# Reading a Protein Surface: Greasy Patches, Charged Neighbors and a Nanobody

Some binding sites ask for two things at once. This one offers a nanobody exposed proline and tryptophan surfaces, which reward close nonpolar contact. Around them sit arginines and acidic residues, which reward a well-placed partner and can punish a misplaced charge. Exposed backbone adds further chances for hydrogen bonds. The binder has to cover the greasy parts without mishandling the charged ones.

The target is a Barstar family protein from a Geminicoccaceae bacterium. Every structure and outcome below is a computer prediction; no binding has been measured.

Target sequence: MSGWPRVARLDGRQRTKAAVMRKLRRDLRLPRHFGGNLDALFDSLTTDVGGPVRVSWHVTKGAAAGLGDDLAPLRRTMEEAAAERPDLEVAIRG

Starting nanobody: QVQLVESVGGLVQPGDSLRLSCAASGPGLSEYLMAWFRQVPGKEREFVSHILSNGYAQYADSVEGRFTISRDSAKRTVYLQMNTLAPEDTAAYYCAAIDLDRYTGNDESGVDSWGQGTLVTVSS

Backbone model:
């Protein structure tokens, strides 16, 4: 374990599921084979990414509108992952 | 900016214990991830332990079971209890503070504040 934190920040500029996944992959340094789907995200957050991990997400009205039905499953996946490990914090506002 | 000052280290014998402390001044310590790193001259600085704001602690494999990190928010102090010390634990020990809201590095460049370092020498 390297001990260095990994932090992902979603700040409203990510208005599609694909944009959210790209930001998460980049910020958390997920492997290039990361599939960009909810199962892959859960697996990465609970198994592949060494801690400590923080995901901060400011869901703006524009992002919520753009994401539409994708917003709730993305939120739920990250919150469920955080419940699996005490060194993963997910902070979602909006 | 938080300022960090480590306690004086020491020269000890194998099997001894030593407790390091790191006193913080400045804005709220409880908002930071607090960590201990160590460096042997000529080598890269390596992770020893950290403690999250929720109290969860993690350790490098080489020290797990022997070292314990703790924090006392009222005293604004982080501790590293080092038990069963061995010559390979000889290093300069550094306290570090990381503000996760500002952290963008993924390495030591993202650390907000470092202590001055304190030498722990375990005789061989």
């Amino acid at each position: 374990m390297s001990g260095w934190p990994r932090v992902a920040r979603l700040d409203g500029r990510q208005r599609t599921k694909a944009a959210v996944m790209r930001k998460l992959r980049r910020d958390l340094r997920l492997p290039r084979h990361f599939g960009g789907n909810l199962d892959a995200l859960f697996d990465s957050l609970t198994t592949d990414v060494g801690g400590p991990v923080r995901v901060s997400w400011h869901v703006t009205k524009g992002a919520a509108a753009g994401l539409g039905d994708d917003l709730a499953p993305l939120r739920r996946t990250m919150e469920e992952a955080a419940a699996e490990r005490p060194d993963l914090e997910v902070a979602i506002r909006g | 900016q938080v300022q960090l000052v480590e306690s004086v280290g020491g020269l000890v014998q194998p099997g001894d214990s030593l407790r390091l402390s790191c006193a913080a001044s400045g804005p709220g310590l409880s908002e930071y991830l607090m960590a201990w790193f160590r460096q042997v001259p000529g080598k890269e600085r390596e992770f020893v332990s950290h403690i999250l704001s929720n109290g969860y602690a993690q350790y490098a494999d080489s020290v797990e079971g022997r070292f314990t990190i703790s924090r006392d928010s009222a005293k604004r102090t982080v501790y590293l209890q080092m038990n069963t010390l061995a010559p390979e634990d000889t290093a300069a020990y550094y306290c570090a503070a990381i503000d996760l809201d500002r952290y963008t590095g993924n390495d030591e460049s993202g650390v907000d504040s470092w202590g001055q370092g304190t030498l722990v020498t375990v005789s061989s």

Residues are numbered sequentially along each chain, not by an antibody scheme.

On the target, W4, P5, P52 and P86 form much of the nonpolar surface. R9, R54 and R93 bring positive charge, and D87 and E89 bring negative charge. In the starting binder, H50 and L52 in CDR2 lie against P52, while Y56 covers P86 and D87. In CDR3, L100 rests on P5 and R54, and D101 forms a salt bridge with R54.

Each round changes the current lead, and a variant replaces it only if predicted to bind better. Try to guess each result from the mutation alone.

## Round 1: Y56→G/G105→F

This pair of mutations, one in CDR2 and one in CDR3, has a strongly negative predicted effect, so the starting design remains the current lead. Binder Y56 lies against target P86 and D87, whereas G105 has no steady target contact. In the variant, neither position can be placed with confidence. Glycine has no side chain to replace the tyrosine ring, which may contribute, but the pair does not separate that loss from the effect of the new phenylalanine.

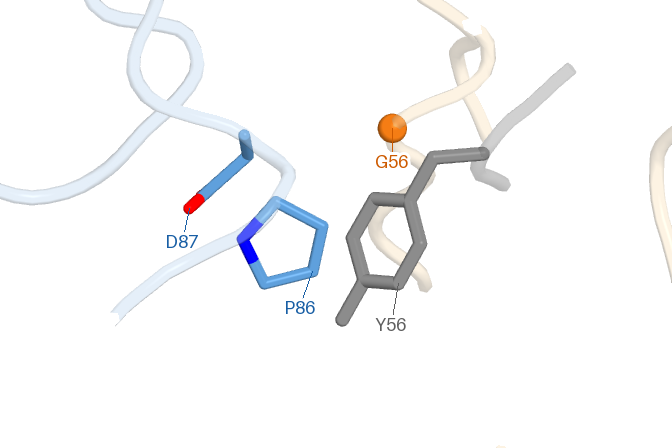
Close-up of binder Y56→G, with the old side chain in gray, the new one in orange and target residues P86 and D87 in blue. Throughout, dashed lines are the polar contacts of just the one model drawn; the text goes by what most predictions agree on, which may be fewer bonds.

## Round 2: N106→T/D107→E

With these two CDR3 mutations, the binder is predicted to bind much worse, and the lead is unchanged. Binder N106 only grazes target W4, P5, R6 and R29, and D107 makes slight contact with W4. The variant's placement is uncertain at both positions. Such light contacts do not explain so large a predicted loss, and these mild substitutions offer no obvious chemical reason.

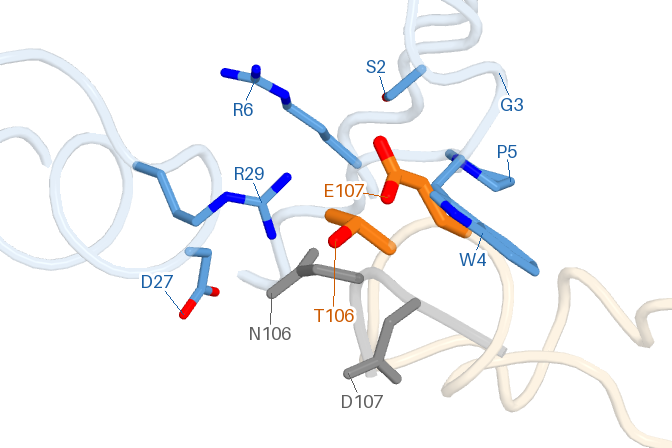
Binder N106→T and D107→E, with the variant laid onto the earlier design's pose near target W4, P5, R6 and R29.

## Round 3: H50→W/L52→F

Here two CDR2 residues become larger aromatics, and the result is a predicted gain. Both mutations are carried forward in the new lead. Binder H50 touches target G3 and P52; W50 instead covers W4, P5 and P52. L52 sits on P52 and D87, while F52 also reaches P5 and E89. Elsewhere, binder E31 gains a salt bridge with target R93, and L33 and F47 now meet W4, although F47 leaves S2 and G3 and I98 leaves P5. Broad aromatic surfaces probably suit this proline- and tryptophan-rich patch, but the two mutations share the credit.

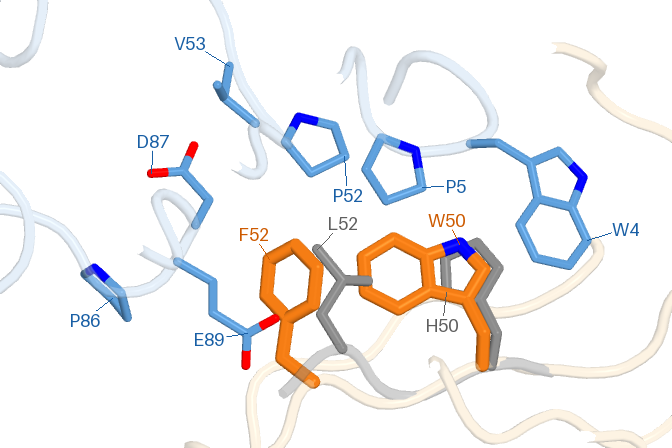
Binder H50→W and L52→F, with the old binder laid onto the new pose near target W4, P5, P52, D87 and E89.

## Round 4: W50→V/N106→S

Now the new CDR2 tryptophan becomes valine, alongside a CDR3 mutation. The predicted effect is strongly negative, and the lead keeps W50 and N106. In that lead, binder W50 spans target W4, P5 and P52, and the backbone of N106 hydrogen-bonds to W4. Neither replacement has a confident position. Valine offers much less surface than tryptophan, a plausible part of the loss, though N106→S may matter too.

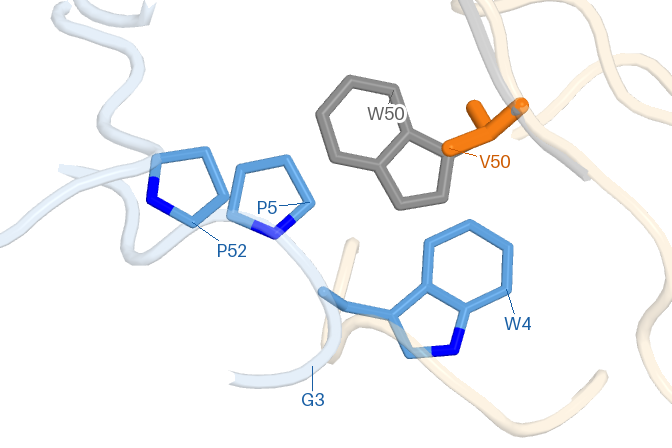
Binder W50→V, with the variant laid onto the earlier design's pose near target G3, W4, P5 and P52.

## Round 5: S53→Y

This single CDR2 mutation is predicted to bind better, so Y53 joins the current lead. Binder S53 makes both a backbone and a side-chain hydrogen bond to target E89; Y53 keeps only the backbone one. The improvements appear nearby: the backbones of binder S30 and N54 gain hydrogen bonds to target R54 and E89, respectively, and F52 reaches V53. The tyrosine ring itself shows no new target contact, so any benefit may be indirect, through its neighbors.

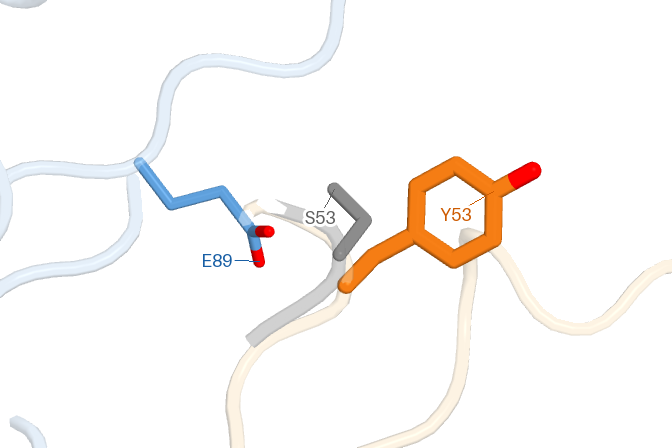
Binder S53→Y beside target E89.

## Round 6: F52→L/D101→V

One mutation returns CDR2 position 52 to leucine, and the other removes a charge from CDR3. Together they bring a large predicted loss, so F52 and D101 stay. Binder F52 touches target P5, P52, V53, R54 and E89, but L52 retains only E89. V101 keeps the backbone hydrogen bond to R9 and loses the side-chain bond to H58. Binder Y103 also gives up its side-chain hydrogen bond to the P5 backbone and its contact with V7. Leucine's smaller, non-aromatic surface may cover this patch less well, but D101→V clouds the comparison.

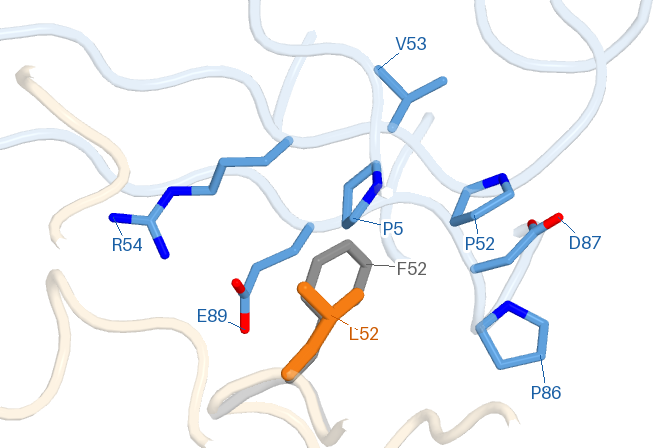
Binder F52→L near target P5, P52, V53, R54 and E89.

## Round 7: Y56→N

Position 56 in CDR2 is tested alone this time, and the variant is predicted to bind far worse. The lead retains Y56. Its ring lies against target P86 and D87, while the asparagine has no confident placement. Asparagine is smaller and more polar and lacks an aromatic ring, so it is probably a poor substitute beside proline.

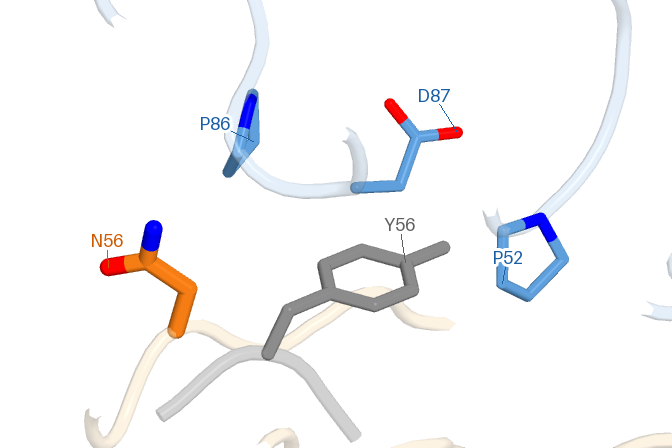
Binder Y56→N near target P52, P86 and D87.

## Round 8: L33→I/T104→V

These conservative-looking mutations, in CDR1 and CDR3, produce a large predicted loss and are not kept. Binder L33 sits against target W4 and P5; I33 holds on to P5 but loses W4. T104 only brushes R9, and V104 has no steady contact at all. Leucine and isoleucine are equally greasy but differ in shape, which may matter beside W4. The second mutation prevents a firm assignment.

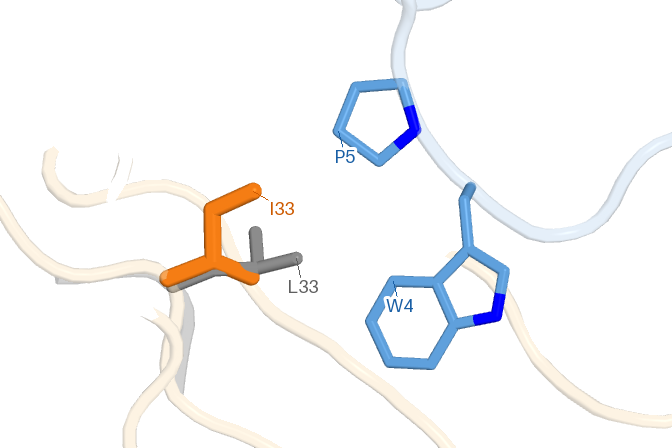
Binder L33→I near target W4 and P5.

## Round 9: Y53→E/I98→P

The predicted effect of this CDR2 and CDR3 pair is strongly negative, leaving Y53 and I98 in the lead. Binder E53 keeps the backbone hydrogen bond to target E89, but now places one negative charge near another. P98 still touches W4, as I98 does. Farther away, binder W50 loses G3, N54 loses its side-chain packing against E89, and L100 loses its backbone hydrogen bond to R9. Charge repulsion at E89 is a likely contributor, although I98→P is not ruled out.

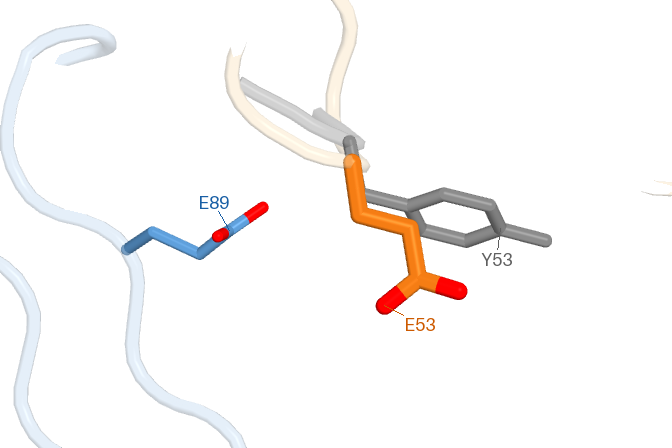
Binder Y53→E beside target E89.

## Round 10: F52→R/N54→S

Two neighboring CDR2 mutations again lower predicted binding by a large margin, and neither is adopted. Binder F52 covers target P5, P52, V53, R54 and E89. N54 uses its side chain to hydrogen-bond to the P86 backbone and its own backbone to bond to E89. Neither replacement settles confidently. Arginine's positive charge is probably ill suited to the nonpolar surface and to nearby R54, but the loss cannot be divided between the two positions.

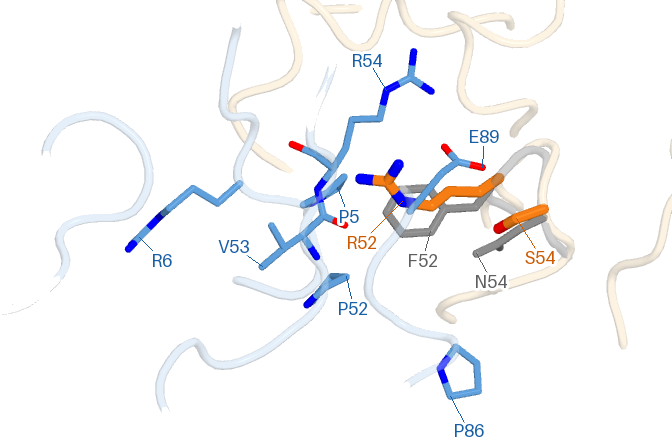
Binder F52→R and N54→S, with the variant laid onto the earlier design's pose near target P5, P52, V53, R54, P86 and E89.

## Round 11: Q58→V/L100→F

This round pairs a nonpolar residue in CDR2 with a larger one in CDR3, for a predicted gain. V58 and F100 both enter the new lead. Binder Q58 has only marginal contact with target G3 and P52, while V58 rests firmly on G3. At position 100, the backbone bond to R9 and the contact with R54 persist, and phenylalanine adds V7. N106 also gains contact with W4, whereas D101 loses its backbone bond to R9. The extra nonpolar surface may help, but the two contributions remain unseparated.

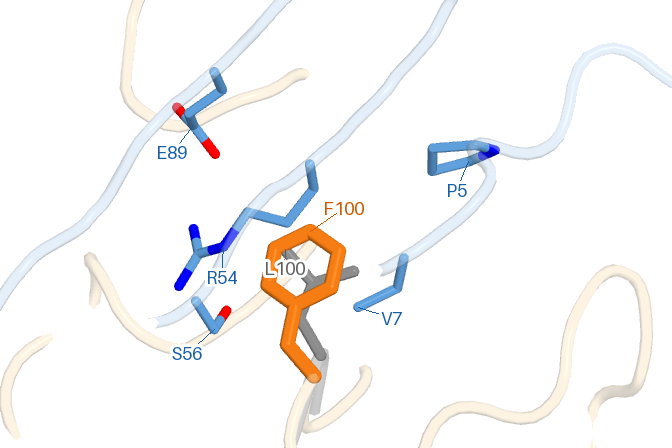
Binder L100→F near target V7 and R54.

## Round 12: F52→H

Replacing F52 alone with another ring-bearing residue is predicted to bind much worse, so phenylalanine stays. In the lead, binder F52 touches target P5, P52, V53, R54, D87 and E89; H52 has no confident placement. Histidine is aromatic too, but it is smaller and more polar, which may suit this largely nonpolar contact poorly.

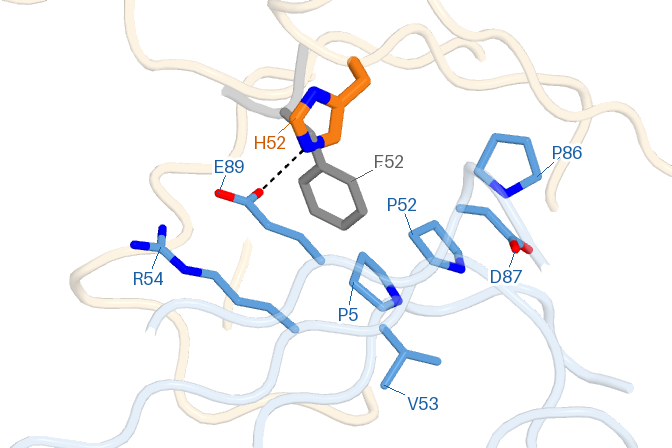
Binder F52→H near target P5, P52, V53, R54, D87 and E89.

## Round 13: F100→D

The CDR3 phenylalanine becomes an acid, and the outcome is a large predicted loss; F100 remains. The new contacts look attractive on their own: binder D100 forms a salt bridge with target R54, hydrogen-bonds to S56 and keeps the backbone bond to R9. However, contact with V7 disappears, as do E31's salt bridge with R54 and N54's packing against E89. One plausible reading is that a new charge pair does not repay the lost nonpolar contact and the old charge pair.

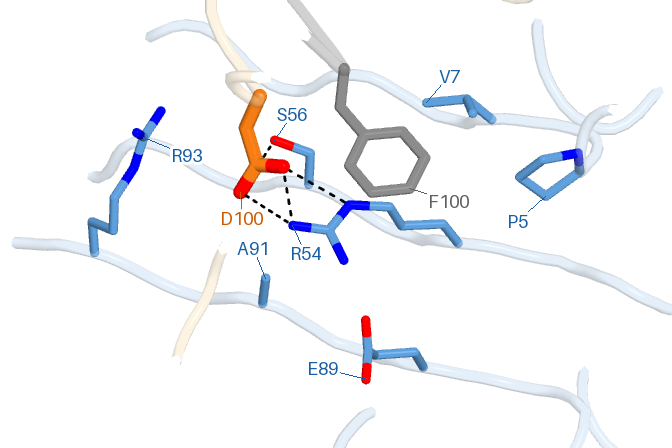
Binder F100→D near target V7, R54 and S56.

## Round 14: L33→Q

At CDR1 position 33, this polar mutation has a strongly negative predicted effect, and the lead keeps leucine. Binder Q33 gains a hydrogen bond to target E89 but gives up L33's contacts with W4 and P5. F100 moves onto W4 and P5, and D101 gains a backbone bond to R9. Yet S30 and E31 both lose their bonds to R54, and F47 leaves W4. A polar side chain probably cannot replace leucine's nonpolar contact here.

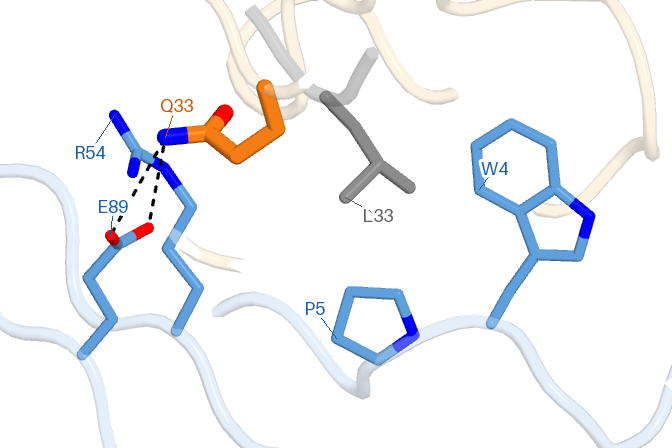
Binder L33→Q near target W4, P5 and E89.

## Round 15: W50→G/D101→N

Removing the CDR2 tryptophan side chain while neutralizing a CDR3 acid leads to much worse predicted binding. W50 and D101 stay in the lead. Binder W50 covers target G3, W4, P5 and P52, and its side chain hydrogen-bonds to the G3 backbone. D101 comes only lightly near R9, H58 and R93. Neither new residue is placed confidently. Glycine cannot supply tryptophan's surface, a likely factor, though D101→N changes at the same time.

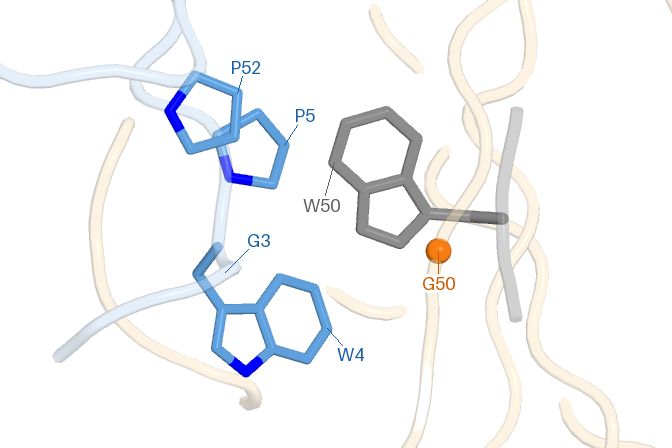
Binder W50→G near target G3, W4, P5 and P52.

## Round 16: L33→S/Y103→W

This CDR1 and CDR3 combination gives a large predicted loss, so neither mutation is accepted. Binder S33 gives up target W4 and P5 for a faint contact with E89. W103 keeps W4 and the backbone bond to R9, but loses P5, V7 and the side-chain bond to the P5 backbone. F100 shifts from V7 to W4 and P5, while S30 and E31 lose their bonds to R54. Serine's small, polar side chain is a plausible weakness at position 33; the tryptophan's share is unresolved.

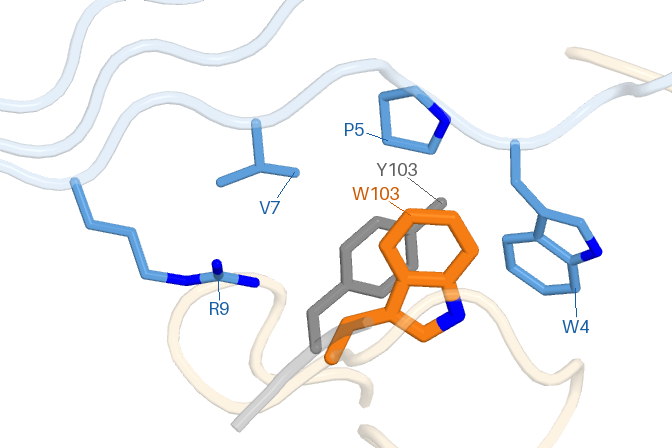
Binder Y103→W near target W4, P5, V7 and R9.

## Round 17: L33→I/Y53→T

Isoleucine returns at position 33, now with threonine in CDR2, and the pair is predicted to bind far worse. The lead does not change. Binder I33 retains only slight contacts with target P5, R54 and E89. T53 actually adds a side-chain hydrogen bond and packing at E89 while keeping the backbone bond. Even so, S30 and E31 lose R54, and F52 loses V53. The local gain at E89 apparently does not offset the wider losses, whichever mutation causes them.

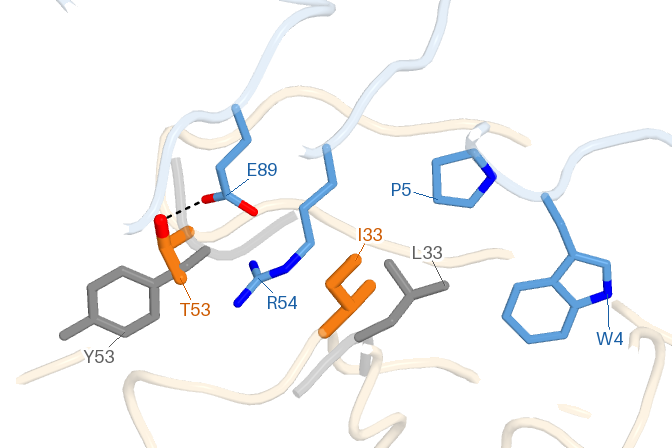
Binder L33→I and Y53→T near target W4, P5, R54 and E89.

## Round 18: Y103→F

Removing one hydroxyl from CDR3 leaves predicted binding about the same, so the lead keeps Y103. Binder F103 maintains contact with target W4, P5 and V7 and the backbone bond to R9. It loses the side-chain hydrogen bond to the P5 backbone. D101 gains bonds to R9 and H58, while N106 leaves W4. The retained aromatic surface may explain why the change is so well tolerated.

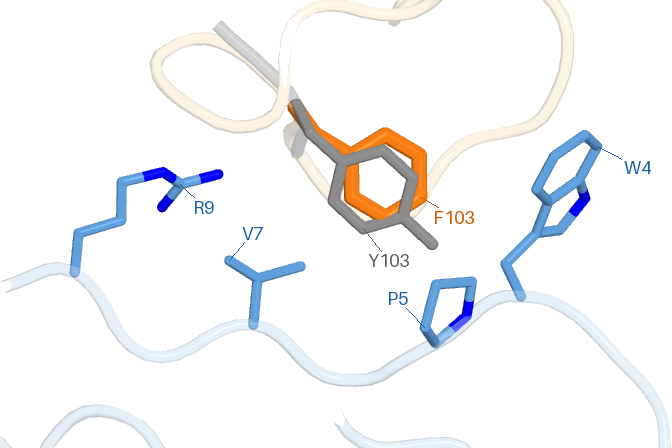
Binder Y103→F near target W4, P5, V7 and R9.

## The best design

The best design is the lead from Round 11, carrying H50→W, L52→F, S53→Y, Q58→V and L100→F. It is predicted to bind far better than the starting nanobody, with a confidently modelled interface.

Final nanobody: QVQLVESVGGLVQPGDSLRLSCAASGPGLSEYLMAWFRQVPGKEREFVSWIFYNGYAVYADSVEGRFTISRDSAKRTVYLQMNTLAPEDTAAYYCAAIDFDRYTGNDESGVDSWGQGTLVTVSS

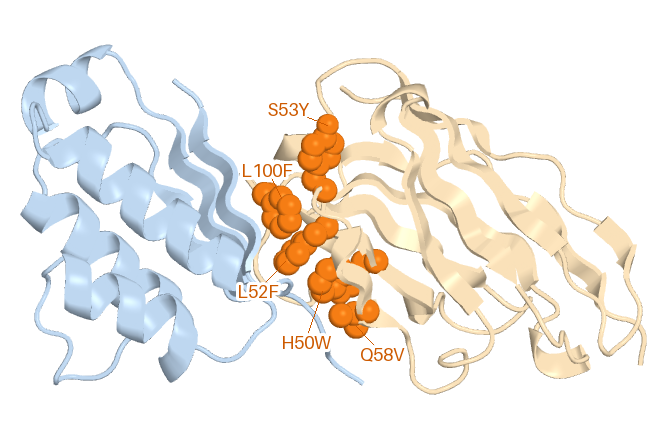
The whole final complex, with the target in pale blue, the binder in pale orange and the side chains that differ from the start as orange spheres.

## What this target wants from a binder

The predictions favor broad nonpolar coverage first. At binder position 52, phenylalanine is preferred over histidine in a direct test; leucine and arginine also fare poorly, but only in pairs. Tryptophan at 50 appears valuable against target W4, P5 and P52, though every test there includes a second mutation. Tyrosine at 56 looks important beside P86 and D87: asparagine alone brings a large predicted loss.

Leucine at 33 suits W4 and P5. Glutamine fails there alone, while isoleucine and serine remain less certain because they come with partners. At 100, phenylalanine is clearly favored over aspartate, even though the acid finds a salt bridge. At 103, an aromatic ring seems sufficient, since phenylalanine performs about as well as tyrosine; tryptophan is unresolved.

Near E89, tyrosine at 53 is favored over serine, and adding a negative charge looks risky. Valine at 58 accompanies a predicted gain but is never isolated. It also seems wise to preserve E31's salt bridges with R54 and R93 and N54's hydrogen bonds at P86 and E89, although neither residue is tested alone.

The broader lesson is to judge a new polar contact by what it displaces. Here, the predictions favor keeping the nonpolar surface covered and the existing charge pairs intact over gaining one more hydrogen bond or salt bridge.